# Mutating a nanobody against a nuclear transport factor 2 family protein

The starting design was a nanobody (VHH) of 121 residues, modelled against a nuclear transport factor 2 family protein from Actinomycetota.

Target sequence: MSFDQATMWEALEKRLAETDNPRHRAMLEVGIEHAKAEADRSVERLMATLVEDPAYHFWVRGRDIGPKGADGVRAYYEQFVGSGGAVFESPKERVVVDDHNVVSEAEVSNYVPGKVAAARGYTVPDDSGHYLVRFRNIVFFVFGEDPTRAIGEDSVTSMDPDAWERVADADLPEAYTHYLAELG

Starting nanobody sequence: DVQLQESGGGSVQAGGSLTLSCTASGLGISFFAMGWYRQAPGKERELIATINADYLEKYKDSVQGRFIITRDNTGDNTKSTVTLQMNRLKPEDTAVYYCNTAGGKGESSTWGQGTRVTVSS

Predicted complex (target, then binder):
């Protein structure tokens, strides 16, 4: 009922159980490991799911702001896991698989420190607070010839910049407060 | 920390245009909101335009519709070029223009030398 990070991979596991095509199965297994590595905040496991020279494409307001290359993608993930904003749910409403893509669509629920949201340029009433933002996200986990390593991740995100909801300390998920304590 | 270098200033007649450029560098610079500020003689420095990490633009009323802020980030997240296209310039736009981070508690403590814009009638 409350917060559950397993939503990041559960739908992919269900699809894997229904999938006979060996290439599609291999791609789904990579996607599942990638999602689990995100939840475990392991940059090394994340990079291990990718080709040597990956490229991410994040389409936002008509521009591609995704990181490029091994160094760029690693830097992106280091910032992601170190910022305090890497705690979210992503229950997939739709999963599509073809020979080169594992695609998922979800409404993401993300808990973020006010200082992080503010540094990114969003207006939050109290920088010392904690916030929940929800957004529609479509993610392509993209493969070339080798189905055991993704060439990158493409995404389209629909977020209302004013939809940051303050969360009272008593209502914060334990996963979020534990994560912040580990950052120290 | 953050290093900032502004350029593109100069003298122009009222109604003219100028394009200012800022090179900003520092670890993780692409994840920060950036802004253009200006300081006219005898006045406080003011934030006039911002562009956030997701390319959302905001403008002070006095420049809305005349100025356009853009940014171009490197893929390794260490450099950002922030541009201010200034159109239909007025004498009241005369100021030294600065770029800096613009999110949260505002600008970093380090400022560049700025770039001077003079608009004559």

All structures were predicted, and every effect on binding was computed from their interfaces rather than measured. Residues are numbered sequentially along each chain, without an antibody numbering scheme.

The nanobody leaned mostly on CDR2, the second of its three binding loops. There, N52, A53 and D54 met the target's R120–Y122 stretch, while Y55 and L56 lay against the target loop around R61 and R63. In CDR1, F31 touched target Q79, and F32 and A33 met target A119. CDR3 reached target A118 through G104, and framework R71 formed a hydrogen bond with target R63. Each round mutated the parent sequence, meaning the best nanobody up to that point.

Round 1. A33Q with G104S left computed binding about the same, so neither was kept. Q33 preserved the backbone hydrogen bond to target A119 and reached G121, while S104 traded a backbone bond with target A118 for a hydrogen bond to D127. Binder F32 and A53 lost packing, so gains and losses may have cancelled.

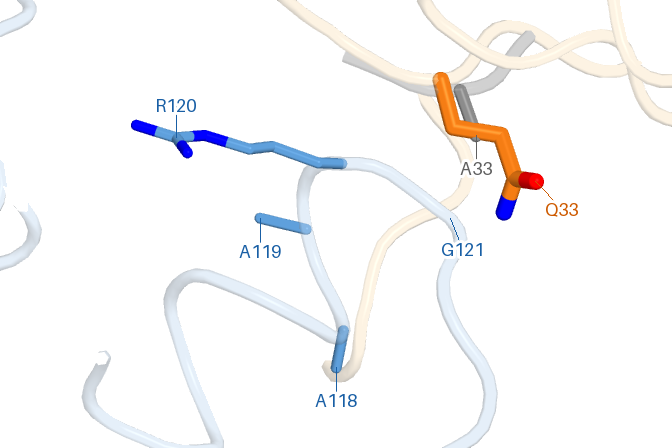
A33Q beside target A118–G121, with the old side chain in gray, the new one in orange and target residues in blue. These views use one predicted model apiece and draw its polar contacts as dashes; the text counts only contacts that most of the models share.

Round 2. A102R scored level with the parent sequence and was set aside. Alanine at this CDR3 position had no consistent contact, and arginine only grazed target A118 and A119. Elsewhere, some hydrogen bonds formed and others broke.

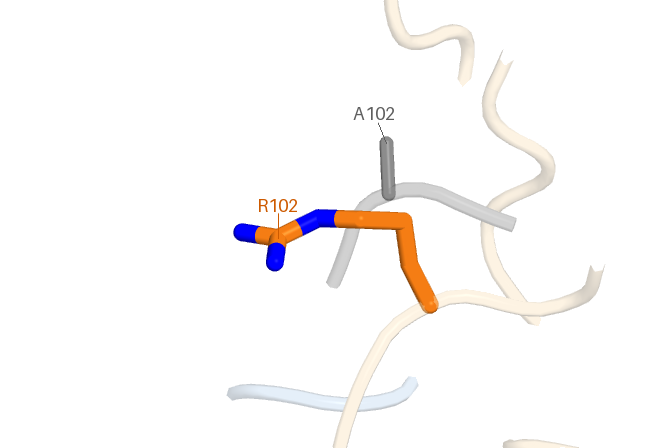
A102R, with no target residue near enough to be drawn.

Round 3. D54K was predicted to weaken binding severely. Aspartate had hydrogen-bonded to target Y122, whereas the lysine variant could not be placed reliably. A longer, positive side chain probably suited this arginine-rich part of the target poorly, and D54 stayed.

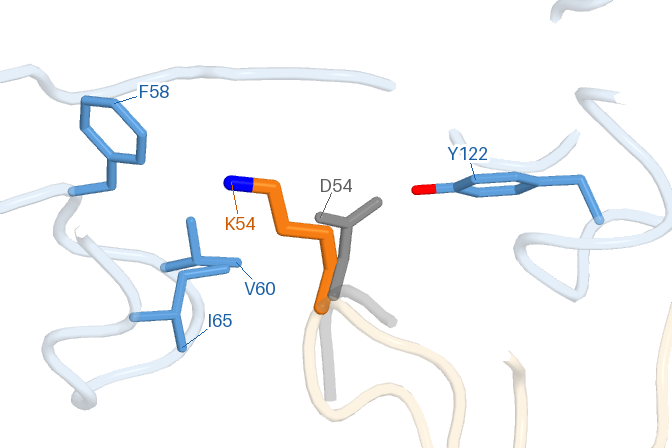
D54K laid onto the parent's pose, with target F58, V60, I65 and Y122.

Round 4. Y55N with G103Q was predicted to be harmless, but was not adopted. N55 retained the backbone hydrogen bond to target R61 and packing against R63 while losing I65, which suggested that the aromatic ring was dispensable. Q103, like the glycine before it, only brushed target A118 and A119.

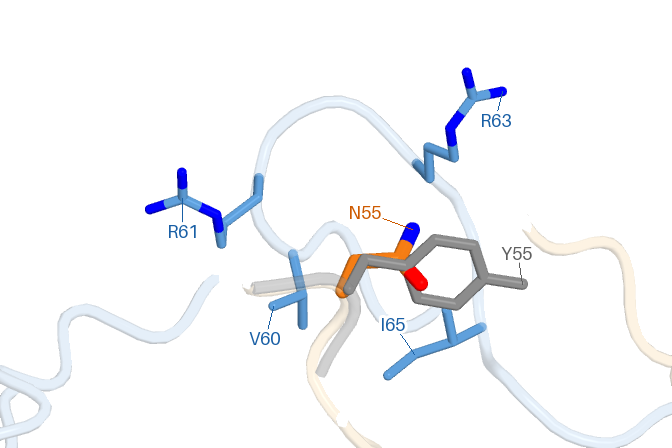
Y55N beside target V60, R61, R63 and I65.

Round 5. F31Y with D54M brought a predicted loss and was dropped. F31 had rested on target Q79 and D54 had bonded to target Y122, but the variant's placement was uncertain. Methionine lacks aspartate's carboxylate, a plausible cause given round 3, although tyrosine's added hydroxyl could also have mattered.

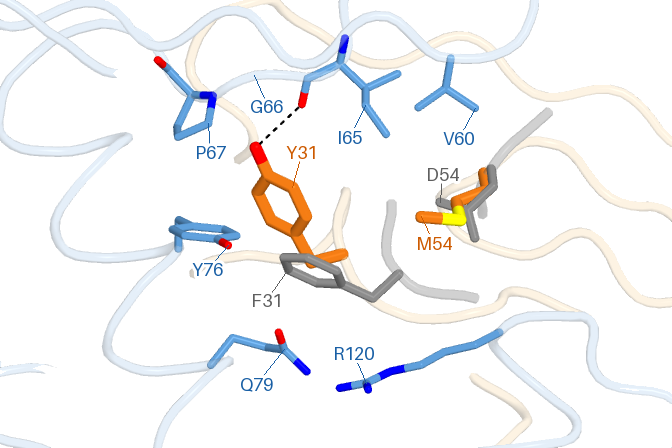
F31Y and D54M among target V60, I65, P67, Y76, Q79 and R120.

Round 6. With A33R, computed binding went down, and alanine was retained. Its backbone had bonded to target A119; the variant gave no dependable pose. Since glutamine had been tolerated in round 1, arginine's extra length or its positive charge near target R120 may have been the difficulty.

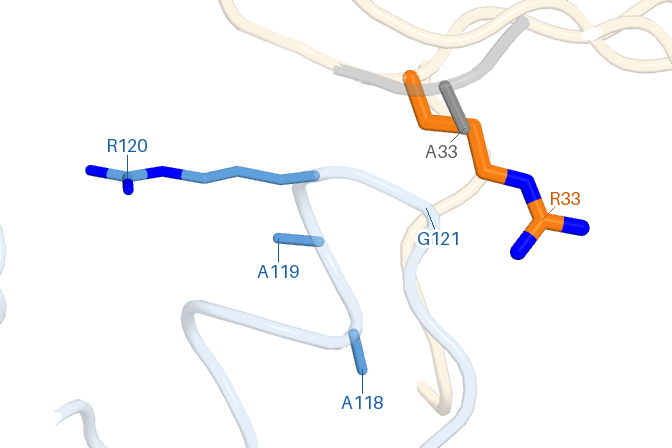
A33R beside target A118, A119, R120 and G121.

Round 7. N52Y with A53L scored below the parent sequence and was discarded. The original residues sat against target G121 and R120, with A53 close enough for a backbone hydrogen bond. Larger side chains may have obstructed that approach, but the new contacts were uncertain and neither mutation was tested alone.

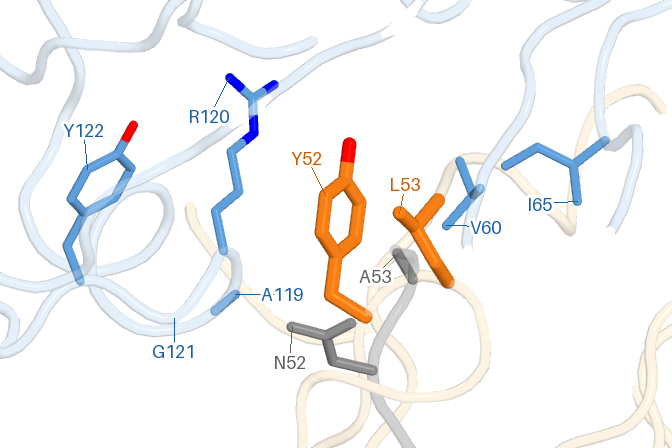
N52Y and A53L with target V60, I65 and A119–Y122.

Round 8. A53K with Y55F was predicted to be harmful, so the parent sequence stood. A53 had touched target R120, and Y55 had lain against target R63 and I65. No trustworthy pose emerged. Because position 55 had accepted asparagine, lysine beside the positive R120 seemed the likelier cause.

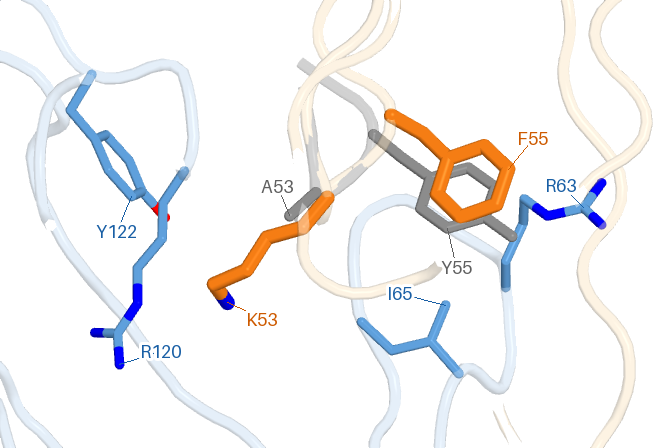
A53K and Y55F with target R63, I65, R120 and Y122.

Round 9. N52V produced a large predicted loss and was rejected. Asparagine had nestled against target G121, where the absence of a side chain leaves backbone accessible. Valine is branched and nonpolar and may have fitted that surface badly, though the variant's pose was too uncertain to show this.

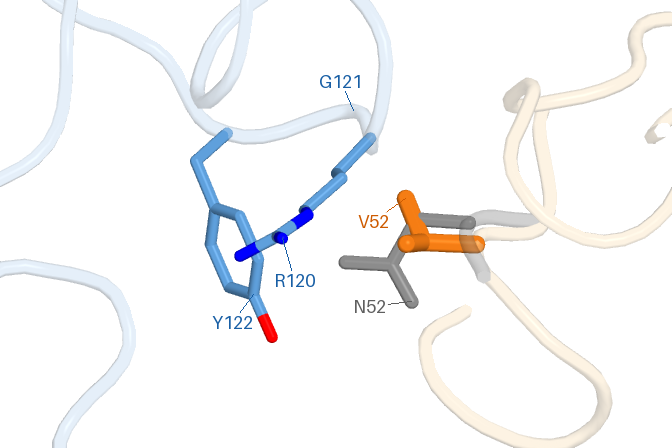
N52V laid onto the parent's pose, with target R120, G121 and Y122.

Round 10. K58F scored far below the parent sequence, which was kept. This CDR2 lysine had only skimmed target T123, and the variant had no reliable placement. The contacts did not explain so large an effect.

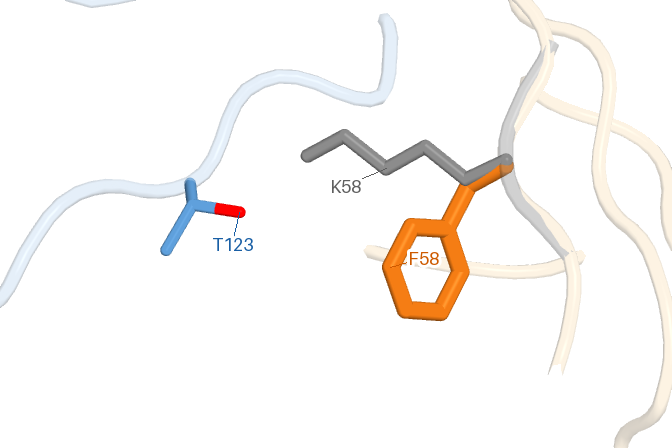
K58F laid onto the parent's pose, next to target T123.

Round 11. G28V was predicted to strengthen binding and entered the parent sequence. Glycine at this CDR1 position had made no lasting contact, whereas valine packed against Q79 on a target helix. A backbone hydrogen bond also appeared between binder G75 and target K68. The compact nonpolar side chain probably made use of helix surface that glycine could not reach.

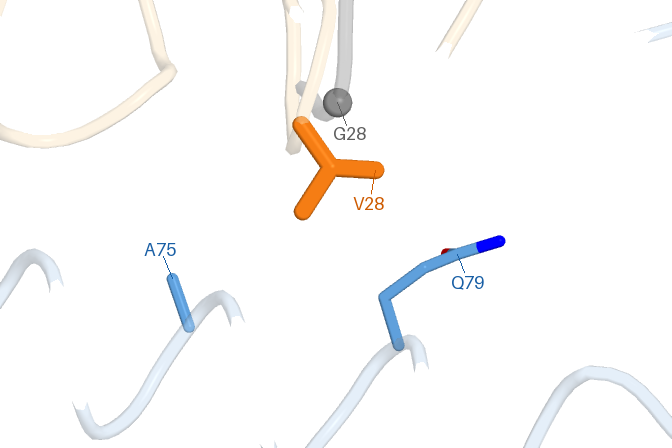
G28V beside target A75 and Q79.

Round 12. N52F with A53K sent computed binding sharply down from the new parent sequence and was not kept. The contacts with target G121 and R120 gave way to an uncertain pose. An aromatic ring at 52 and lysine at 53 had each appeared in earlier losses, so bulk, charge or both could have been responsible.

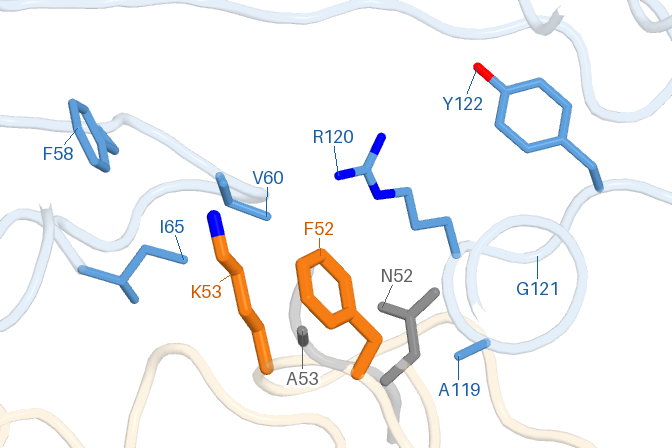
N52F and A53K with target F58, V60, I65 and A119–Y122.

Round 13. A33G gave a predicted gain and was carried forward alongside G28V. Glycine kept the backbone hydrogen bond to target A119 and added one to R120. Binder N52 and D54 gained packing against target Y122, although G104 lost its bond to target A118. Removing the methyl group may have let the two backbones fit together more closely.

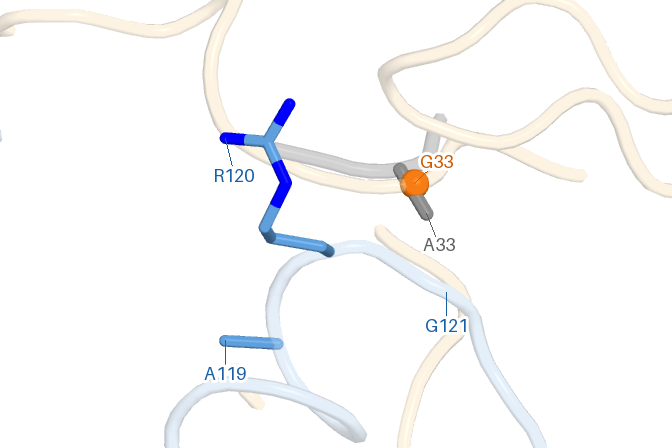
A33G beside target A119, R120 and G121.

Round 14. F32L with A53V was predicted to be helpful, and both joined the parent sequence. V53 retained alanine's backbone bond and packing with target R120 and also reached Y122, while L32 made less contact with target A119 than phenylalanine had. Binder L27 and V28 gained packing against target A75, and binder S30 bonded to the backbone of target I65. In exchange, F31 left target Q79, and target R120 lost its backbone bond with G33 and a salt bridge with D54. Valine may have filled a small space while leucine let CDR1 resettle, but their contributions could not be separated.

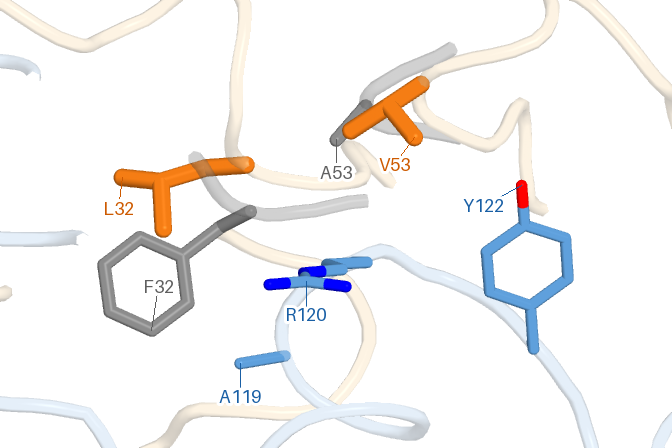
F32L and A53V with target A119, R120 and Y122.

Round 15. N52S made little difference to computed binding, so asparagine remained. Serine lay against target G121 and Y122 just as asparagine had. Set beside the valine result, this suggested that the position suited small polar side chains.

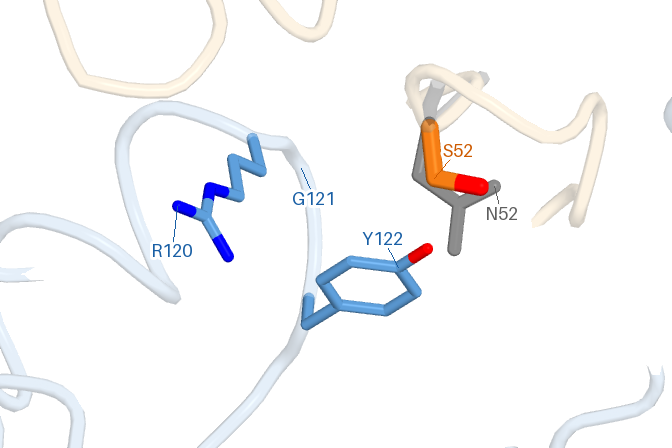
N52S beside target R120, G121 and Y122.

Round 16. G106R scored about even with the parent sequence and was left out. Neither residue made consistent contact with the target, which probably explained why this CDR3 position tolerated such a different side chain.

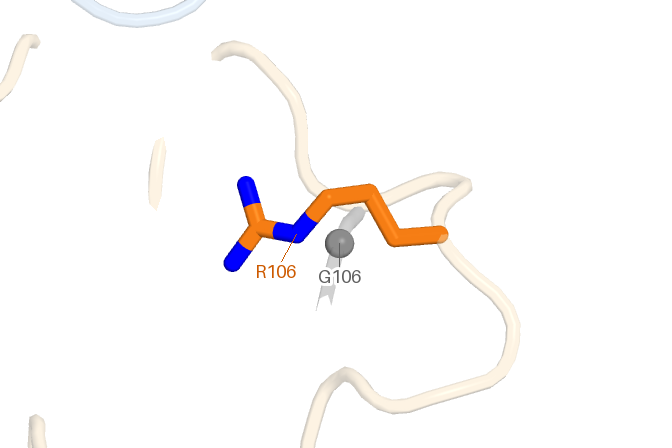
G106R with the old binder laid onto the new pose and no target residue near enough to be drawn.

The best design came from round 14 and carried G28V, F32L, A33G and A53V. Its computed binding was far above that of the starting design, and its interface was predicted with moderate confidence.

Final nanobody sequence: DVQLQESGGGSVQAGGSLTLSCTASGLVISFLGMGWYRQAPGKERELIATINVDYLEKYKDSVQGRFIITRDNTGDNTKSTVTLQMNRLKPEDTAVYYCNTAGGKGESSTWGQGTRVTVSS

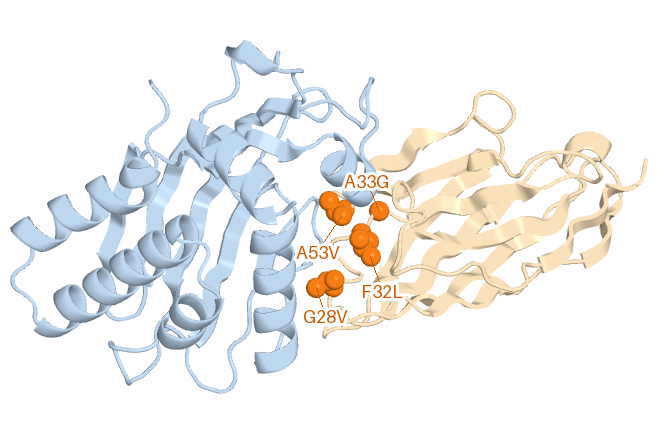
The final complex, with the target in pale blue, the binder in pale orange and side chains that differ from the start as orange spheres.

The predictions favored a close fit to the target's A119–Y122 stretch. On the binder, that meant glycine at 33, a small polar residue such as asparagine or serine at 52, and aspartate at 54 to hydrogen-bond with target Y122. Valine at 53 was favored in combination with leucine at 32. Lysine was worth keeping at 58, where it bonded to target T123 in the final model.

The predictions also favored nonpolar CDR1 contact with the target's helix and neighboring loop: L27 and V28 lay against target A75, and F31 sat among target F58, I65, P67 and Y76. Binder S30, Y55 and L56, with framework R71, D76 and N77, lined the target's R61–K68 loop. Of these loop-lining positions only 55 was varied, and it accepted asparagine. The CDR3 mutations offered no predicted gain.

The clearest things to avoid, as predicted from single mutations, were arginine at 33, valine at 52, lysine at 54 and phenylalanine at 58. Aromatic rings at 52, leucine or lysine at 53 and methionine at 54 also looked unfavorable, on the weaker evidence of paired mutations.